This site on the TerB family tellurite resistance protein from Aureibaculum poses a problem of mixed chemistry. A long hydrophobic surface lies between helices, edged by acidic and polar side chains, and a binder has to cover one while accommodating the other. The starting point was a 63-residue helical minibinder. All structures and binding effects described here were computed, and none was measured.

Target: MENKEPNWTKNELKIYILLLCANADSKIKKKELKLIKSSADPTTFKPIYKEFKNDDEDTRFDKIEYVIGKHEYTHEELNDLKRDVFKIFNSDDKFVTNERYLEKVLDNILY

Starting binder: SEEEKKRVEKALKRAVKNMRKAGVSEKEVEEVKKFAEEPPDPGLVFFFLALVIIFSMFAYFLN

A model of the two together, with the target as the first chain:
């Protein structure tokens, strides 16, 4: 089975993306993990987290790209994802001062 | 650290590649590069770049 072609639902992809974001300083804090668990189906979180921990960064981005290409997203769904990502971003006080700049950049990319 | 710096540099290269593939303007690409060169926190820079990488992927497939 190819490691870089996962068969994820949109929710599983969301969990994986949130884990990637929370791991930005190479360590997922308990606060961030709790937020991700609360926004995910409990039965799907554990296998996705295990897979995430076993993947290197190049593999992580390759898997995300593959799965994005297998789904069709609306702008509304991407705005929902953006909000979930910003919940992780804002849970760390040292990141919050850059939220408006980041949001503007992401909007310029999407629109 | 040197490891964190290399991680950020690699993420920047991937972010630029994905932005260009998605048709993002060179003006915006340069703004992202400038942000990545101001390192108050390598973790902050990586978080930012990871989102640029991922959302550029979404933008490419949206058409």
């Amino acid at each position: 089975m190819e490691n870089k072609e996962p068969n994820w639902t949109k929710n599983e992809l969301k969990i994986y993306i949130l884990l990637l974001c929370a791991n930005a300083d190479s360590k997922i804090k308990k606060k961030e993990l709790k937020l991700i668990k609360s926004s995910a189906d409990p039965t799907t979180f554990k296998p996705i987290y295990k897979e995430f921990k076993n993947d290197d960064e190049d593999t992580r981005f390759d898997k995300i790209e593959y799965v994005i290409g297998k789904h069709e997203y609306t702008h509304e769904e991407l705005n929902d994802l953006k909000r979930d990502v910003f919940k992780i971003f804002n849970s760390d006080d040292k990141f919050v001062t850059n939220e408006r700049y980041l949001e503007k950049v992401l909007d310029n990319i999407l629109y | 650290s040197e490891e964190e710096k290399k991680r950020v540099e690699k993420a920047l290269k991937r972010a630029v590649k994905n932005m260009r593939k998605a048709g993002v303007s060179e003006k915006e690409v340069e703004e992202v590069k400038k942000f990545a060169e101001e390192p108050p926190d390598p973790g902050l820079v990586f978080f930012f770049l990871a989102l640029v990488i991922i959302f550029s992927m979404f933008a490419y497939f949206l058409n």

The binder's third helix lay along the hydrophobic surface, with the other two at the edges. Every change below is in the binder, and each variant was built on and compared with the current lead.

## Variant 1

K21R+L62N was expected to enhance affinity and became the current lead. In the first helix, R21 kept lysine's salt bridge to target E65. Near the C-terminus, N62 traded leucine's packing against target H75 and L78 for contact with Y73, including a backbone hydrogen bond. Either change could have been responsible.

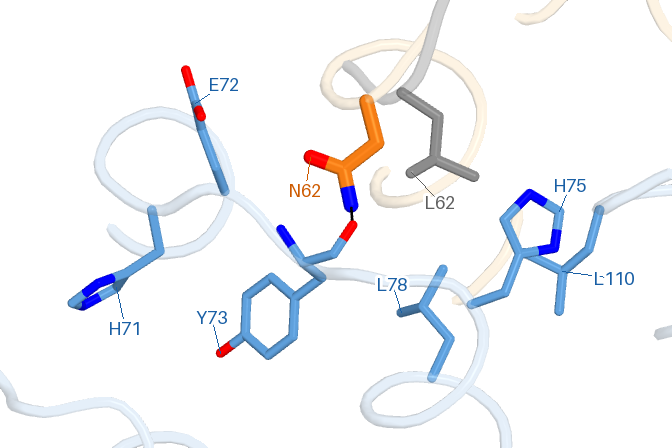
L62N (old side chain gray, new orange) near target Y73, H75 and L78 (blue). Dashes in these pictures mark polar contacts in a single prediction; only those that persist from model to model count as bonds in the text.

## Variant 2

L51I+F61Y left computed binding about level. In the middle of the third helix, I51 retained target V85, L102 and L106 but lost C21. Y61 added a hydrogen bond to target E65, with no net benefit for the pair.

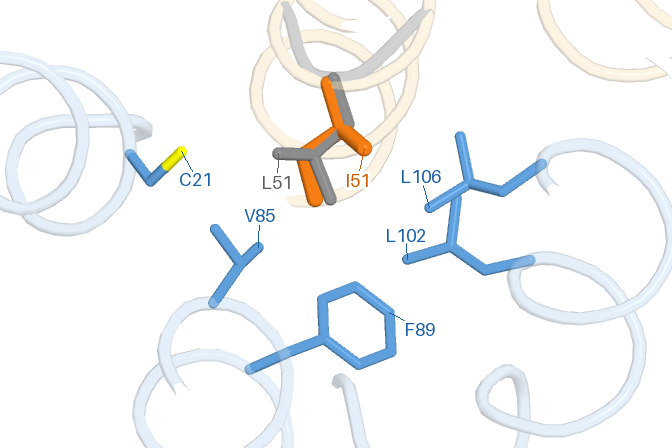
L51I with target C21, V85, L102 and L106.

## Variant 3

Predicted affinity held steady with R7Y+A50K+V52L. Y7 replaced arginine's salt bridge to target E57 with a hydrogen bond and lost the bonds to N23, A24 and S26. K50 reached the backbone of target L20 and N23, perhaps compensating, while L52 only grazed I109.

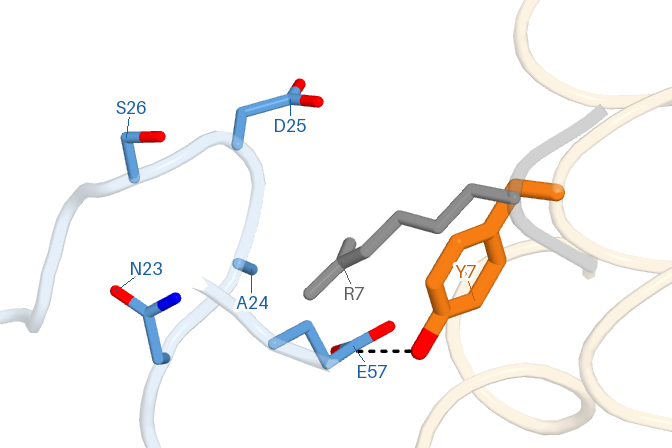
R7Y with target N23, A24, S26 and E57.

## Variant 4

G43F+F47T+F58I made little difference to computed binding. The smaller T47 kept only target C21 and F89, and I58 only I68 and L78. F43 added packing on target A24 and D25, which may have offset those losses.

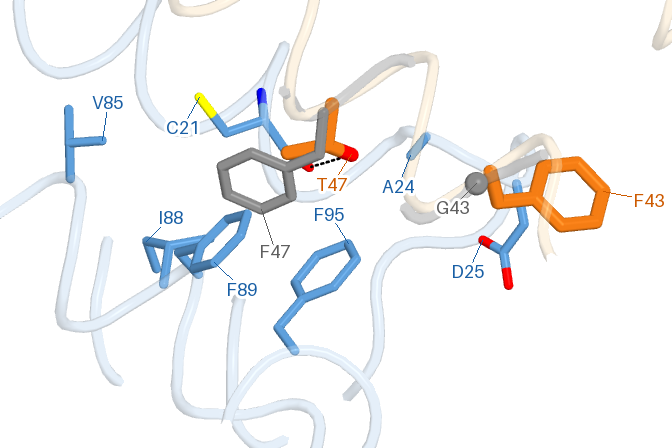
F47T and G43F with target C21, A24, D25 and F89.

## Variant 5

No appreciable shift in affinity was predicted for R21M+F48M. M21 lost the salt bridge to target E65, but binder R14 and N18 picked up that glutamate, possibly covering for it. M48 kept target Y101 and L102 and released V105.

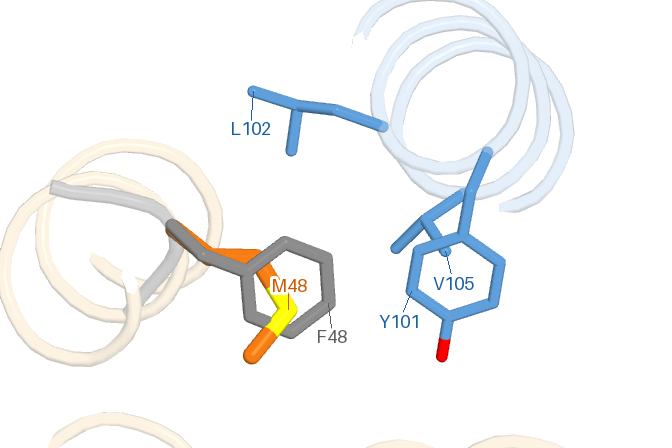
F48M with target Y101, L102 and V105.

## Variant 6

Computed binding went down with E28L+G43N+F58D. D58 put a carboxylate against hydrophobic target I68 and L78, a likely cost because burying a charge strips away its water. N43 touched target D25, and L28 exchanged a hydrogen bond to target N108 for packing on V105.

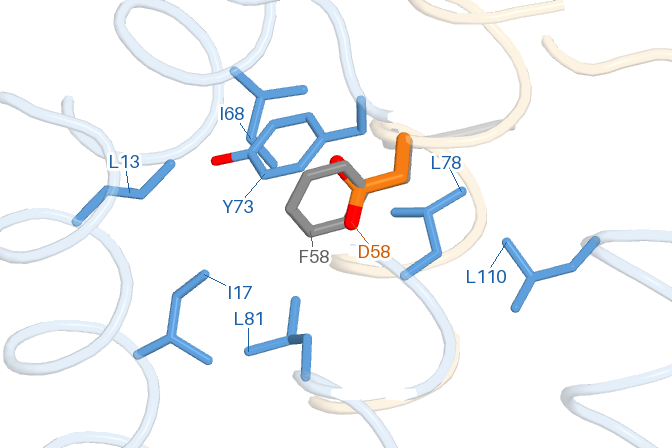
F58D with target I17, I68, Y73, L78 and L81.

## Variant 7

With K10R+E28L+F48V, computed binding went up, making this the current lead. R10 lost lysine's salt bridge to target D58, and V48 kept only target L102 of phenylalanine's partners. In the second helix, L28 packed on target V105 and N108, plausibly covering surface that position 48 vacated. With contacts mostly lost, the gain was hard to explain.

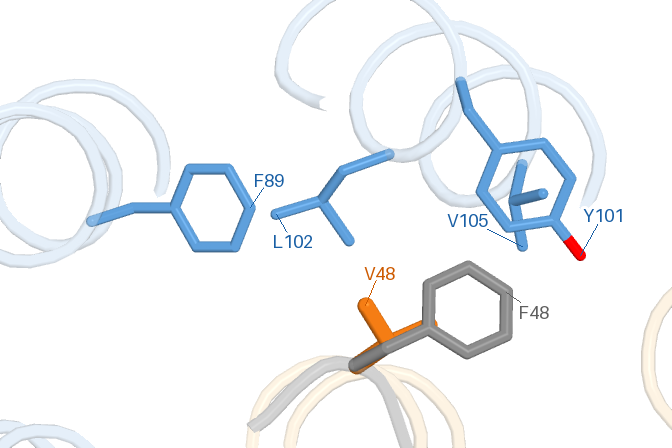
F48V with target Y101, L102 and V105.

## Variant 8

V24L+F47M+F58I was expected to leave affinity essentially unchanged. L24 met target I109 as valine had, and flexible M47 preserved the ring's contacts with target C21, A24, I88, F89 and F95. I58 gave up target I17, Y73 and L81. Elsewhere, packing on target V105 and L106 loosened.

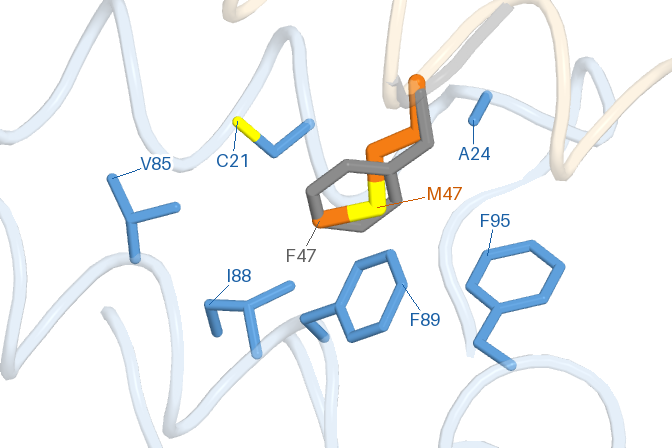
F47M with target C21, A24, I88, F89 and F95.

## Variant 9

R7L+I54W+M57R was expected to reduce affinity sharply. No reliable bound arrangement emerged, so the new contacts were unknown. Tryptophan may have been too large where I54 had fitted against target I17 and I64. The variant also removed R7's polar network and placed a charge where M57 had packed on target I68.

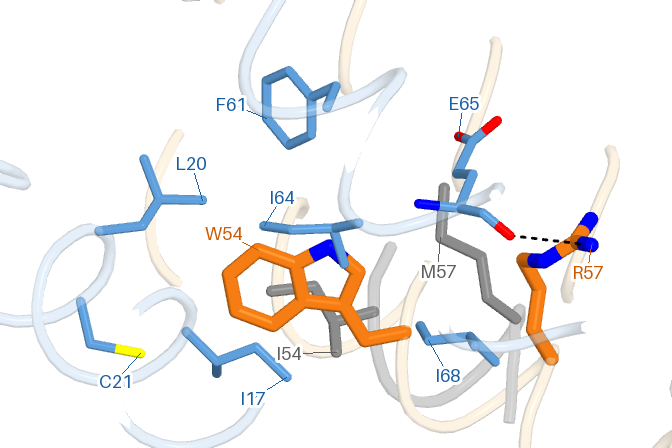
I54W and M57R with target I17, I64, E65 and I68.

## Variant 10

D41M+F46W+L51F lowered computed binding. Loop residue M41 swapped a salt bridge to target K94 for packing alone. W46 added target L20, while F51 gained target F86 and lost C21. Binder F55 came away from target K82 and L110, suggesting that the larger rings disturbed the helix's seating.

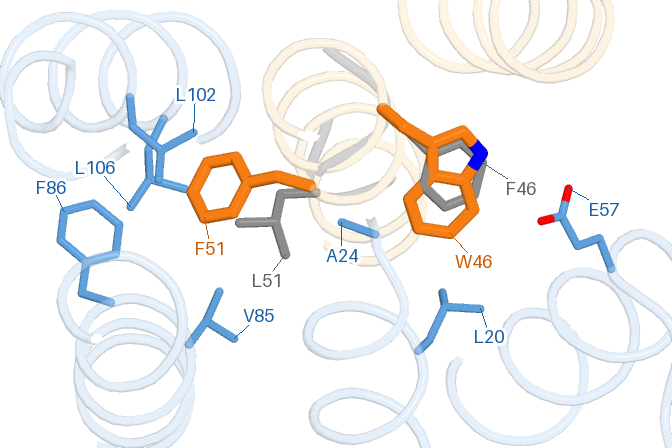
L51F and F46W with target L20, A24, V85, F86 and L102.

## Variant 11

Computed binding fell steeply for R14Q+V32N+F46A. Q14 lost arginine's salt bridges to target D58 and D62, and A46 lost phenylalanine's packing on target A24, E57 and F61. Both old side chains had rested on target F61, so uncovering it probably contributed. Position 32 remained marginal.

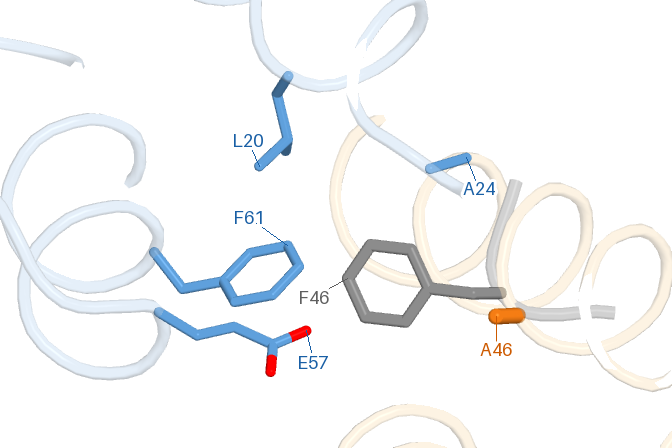
F46A with target A24, E57 and F61.

## Variant 12

A large drop in affinity was predicted for D41S+L44F. S41 no longer reached target K94, while F44, early in the third helix, met the same target F89, F95 and N98 as leucine. The ring may have fitted poorly, but the contacts hardly explained a loss this big.

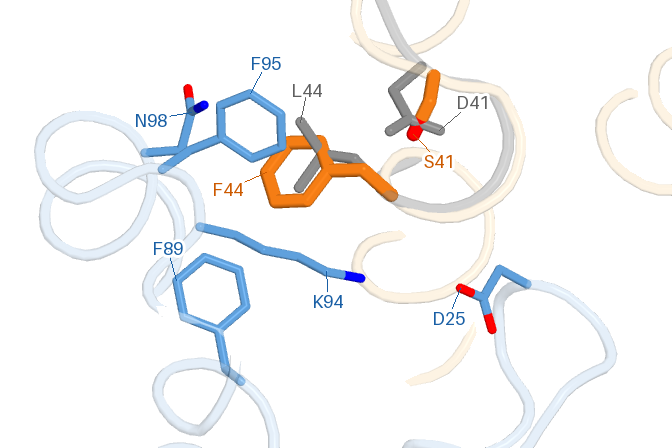
L44F and D41S with target F89, K94, F95 and N98.

## Variant 13

R14I+F47L+M57W was expected to reduce affinity. I14 made no lasting contact, abandoning target D58, F61 and D62, and L47 lost target I88. W57 added packing on target F61 and I64 and a hydrogen bond to E65, apparently too little to compensate.

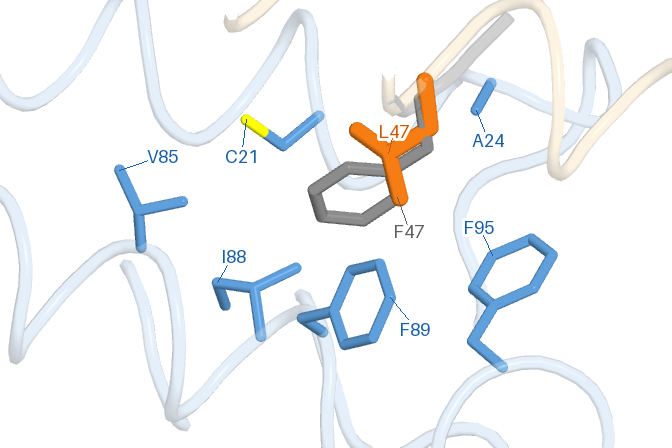
F47L with target C21, A24, I88, F89 and F95.

## Variant 14

F61Y+N62L neither raised nor lowered computed binding appreciably. Y61 again hydrogen-bonded to target E65, while L62 returned to target H75 and L78 and gave up Y73. This end of the binder seemed to accept either arrangement.

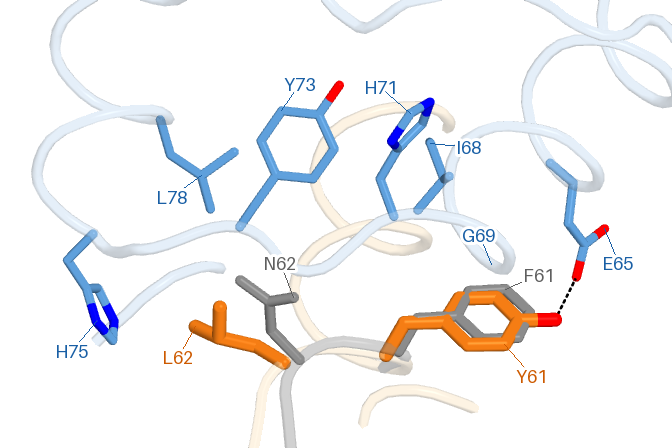
F61Y and N62L with target E65, Y73, H75 and L78.

## Variant 15

For R14E+A50T+A59P, computed binding went down. E14 replaced arginine's salt bridges with a negative charge near target E65, probably a repulsive pairing. T50 added target L20. P59 only brushed target I109, and proline may have distorted the helix, since binder N62 lost its hydrogen bond to target Y73.

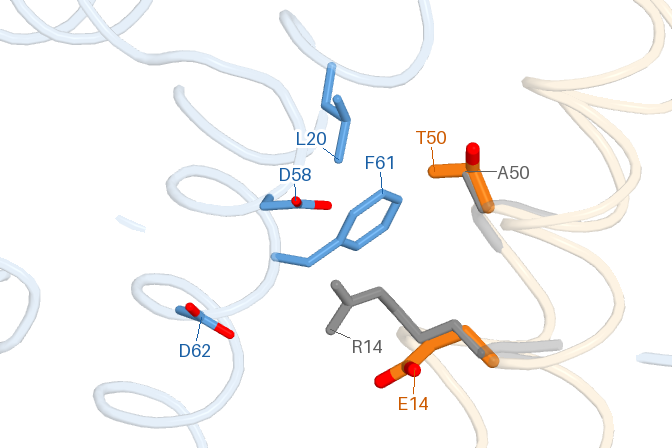
A50T and R14E with target L20, D58, F61 and D62.

## Variant 16

R21E+S56H+M57L cut predicted affinity heavily. E21 lost the bridge to target E65; as methionine had been tolerated there, the negative charge was a likelier problem than the missing bridge. H56 packed on target I109 while binder V24 lost it, hinting at crowding. L57 kept methionine's partners.

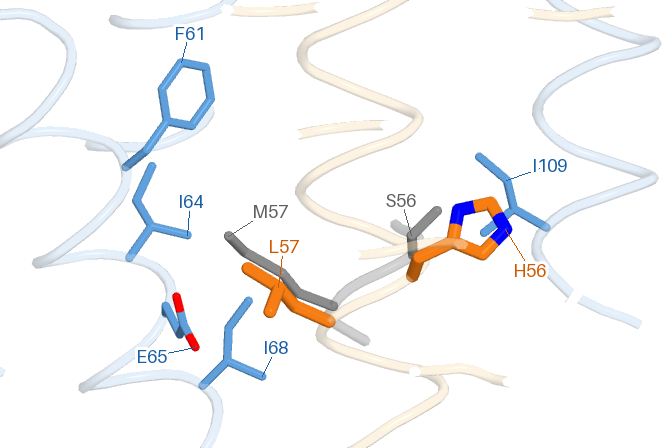
M57L and S56H with target E65, I68 and I109.

## Variant 17

P39E+F47M+F58I was expected to enhance affinity and became the current lead. M47 again kept the ring's partners, and I58 held target I68 and L78. Loop position 39 had no stable target contact before or after. Variant 8 shared the other two changes, so adding P39E or retaining V24 apparently made the difference, for reasons the contacts left unclear.

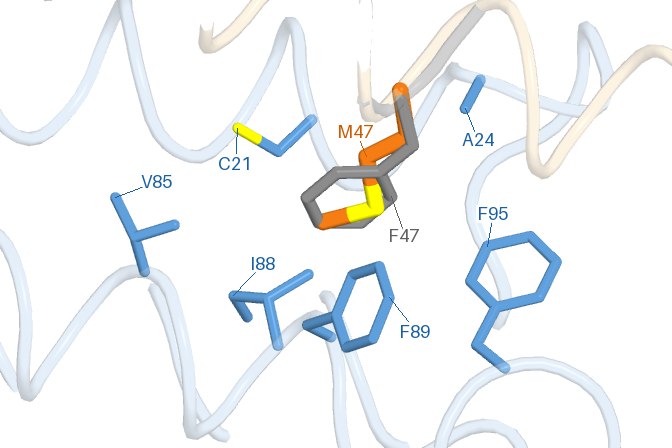
F47M with target C21, A24, I88, F89 and F95.

## Variant 18

Computed binding stayed much the same with D41N+M57L+F61Y. L57 kept target E65 and I68, and Y61 added its usual hydrogen bond. N41 lost both the salt bridge to target K94 and an unfavorable approach to target D25, effects that may have cancelled.

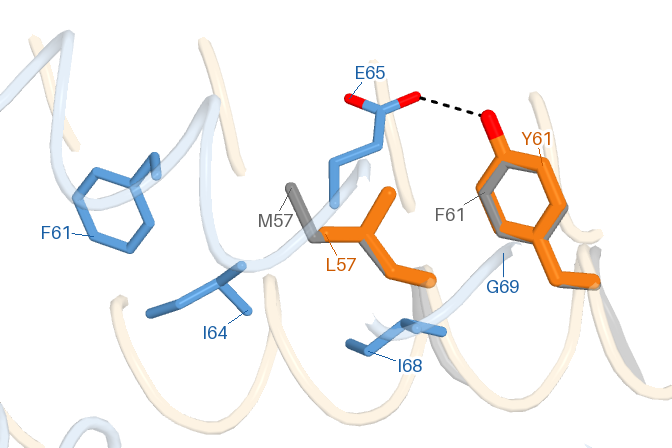
F61Y and M57L with target E65, I68 and G69.

## Variant 19

R21M+D41S+A50R was expected to reduce affinity greatly. M21 and S41 lost their salt bridges to target E65 and K94. R50 gained one to target E57 and bonded to the L20 and N23 backbone, but approached positively charged target R60. Binder R7 lost its hydrogen bonds to target N23, A24 and S26, suggesting competition between the binder's arginines.

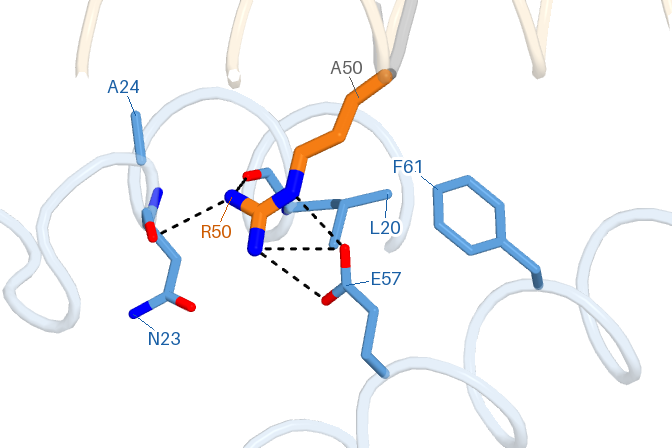
A50R with target L20, N23, E57 and F61.

## What this target wants

The best design was variant 17, carrying K10R+K21R+E28L+P39E+F47M+F48V+F58I+L62N. Its interface was confidently modelled, and its predicted affinity was far above the start's.

Final binder: SEEEKKRVERALKRAVKNMRRAGVSEKLVEEVKKFAEEEPDPGLVFMVLALVIIFSMIAYFNN

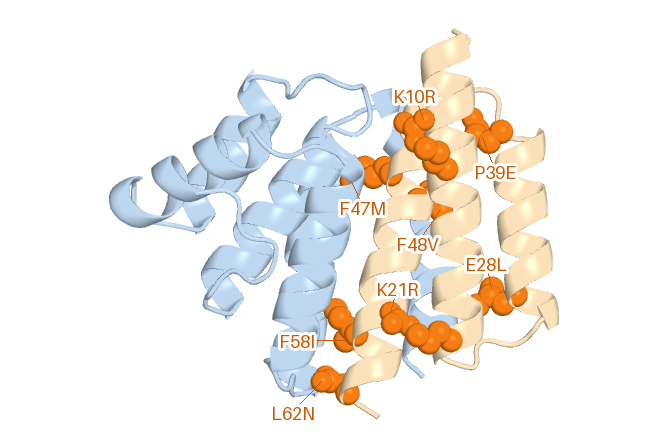
The final complex, target pale blue and binder pale orange, with side chains that differ from the start as orange spheres.

The predictions favored a hydrophobic third helix, with binder L44 and M47 against target F89 and F95, F46 over target F61, L51 against V85 and L102, I54 against I17 and I64, F55 against L81 and L106, and I58 against I68 and L78. Medium-sized side chains sufficed at binder positions 47, 48 and 58, whereas variants with aromatics at 44, 51 or 54 fared worse.

Along the target's acidic edge, they favored binder arginines at 7, 14 and 21, facing E57, D58 and E65. Every variant replacing R14 lost computed binding, while R7 and R21 were sometimes dispensable. Binder position 41 accepted aspartate or asparagine, and 61 phenylalanine or tyrosine.

Because changes always came in groups, the warnings are inferences. The predictions argued against acidic residues at binder positions 14, 21 and 58, alanine at 46, serine at 41, arginine at 50 and proline within the third helix.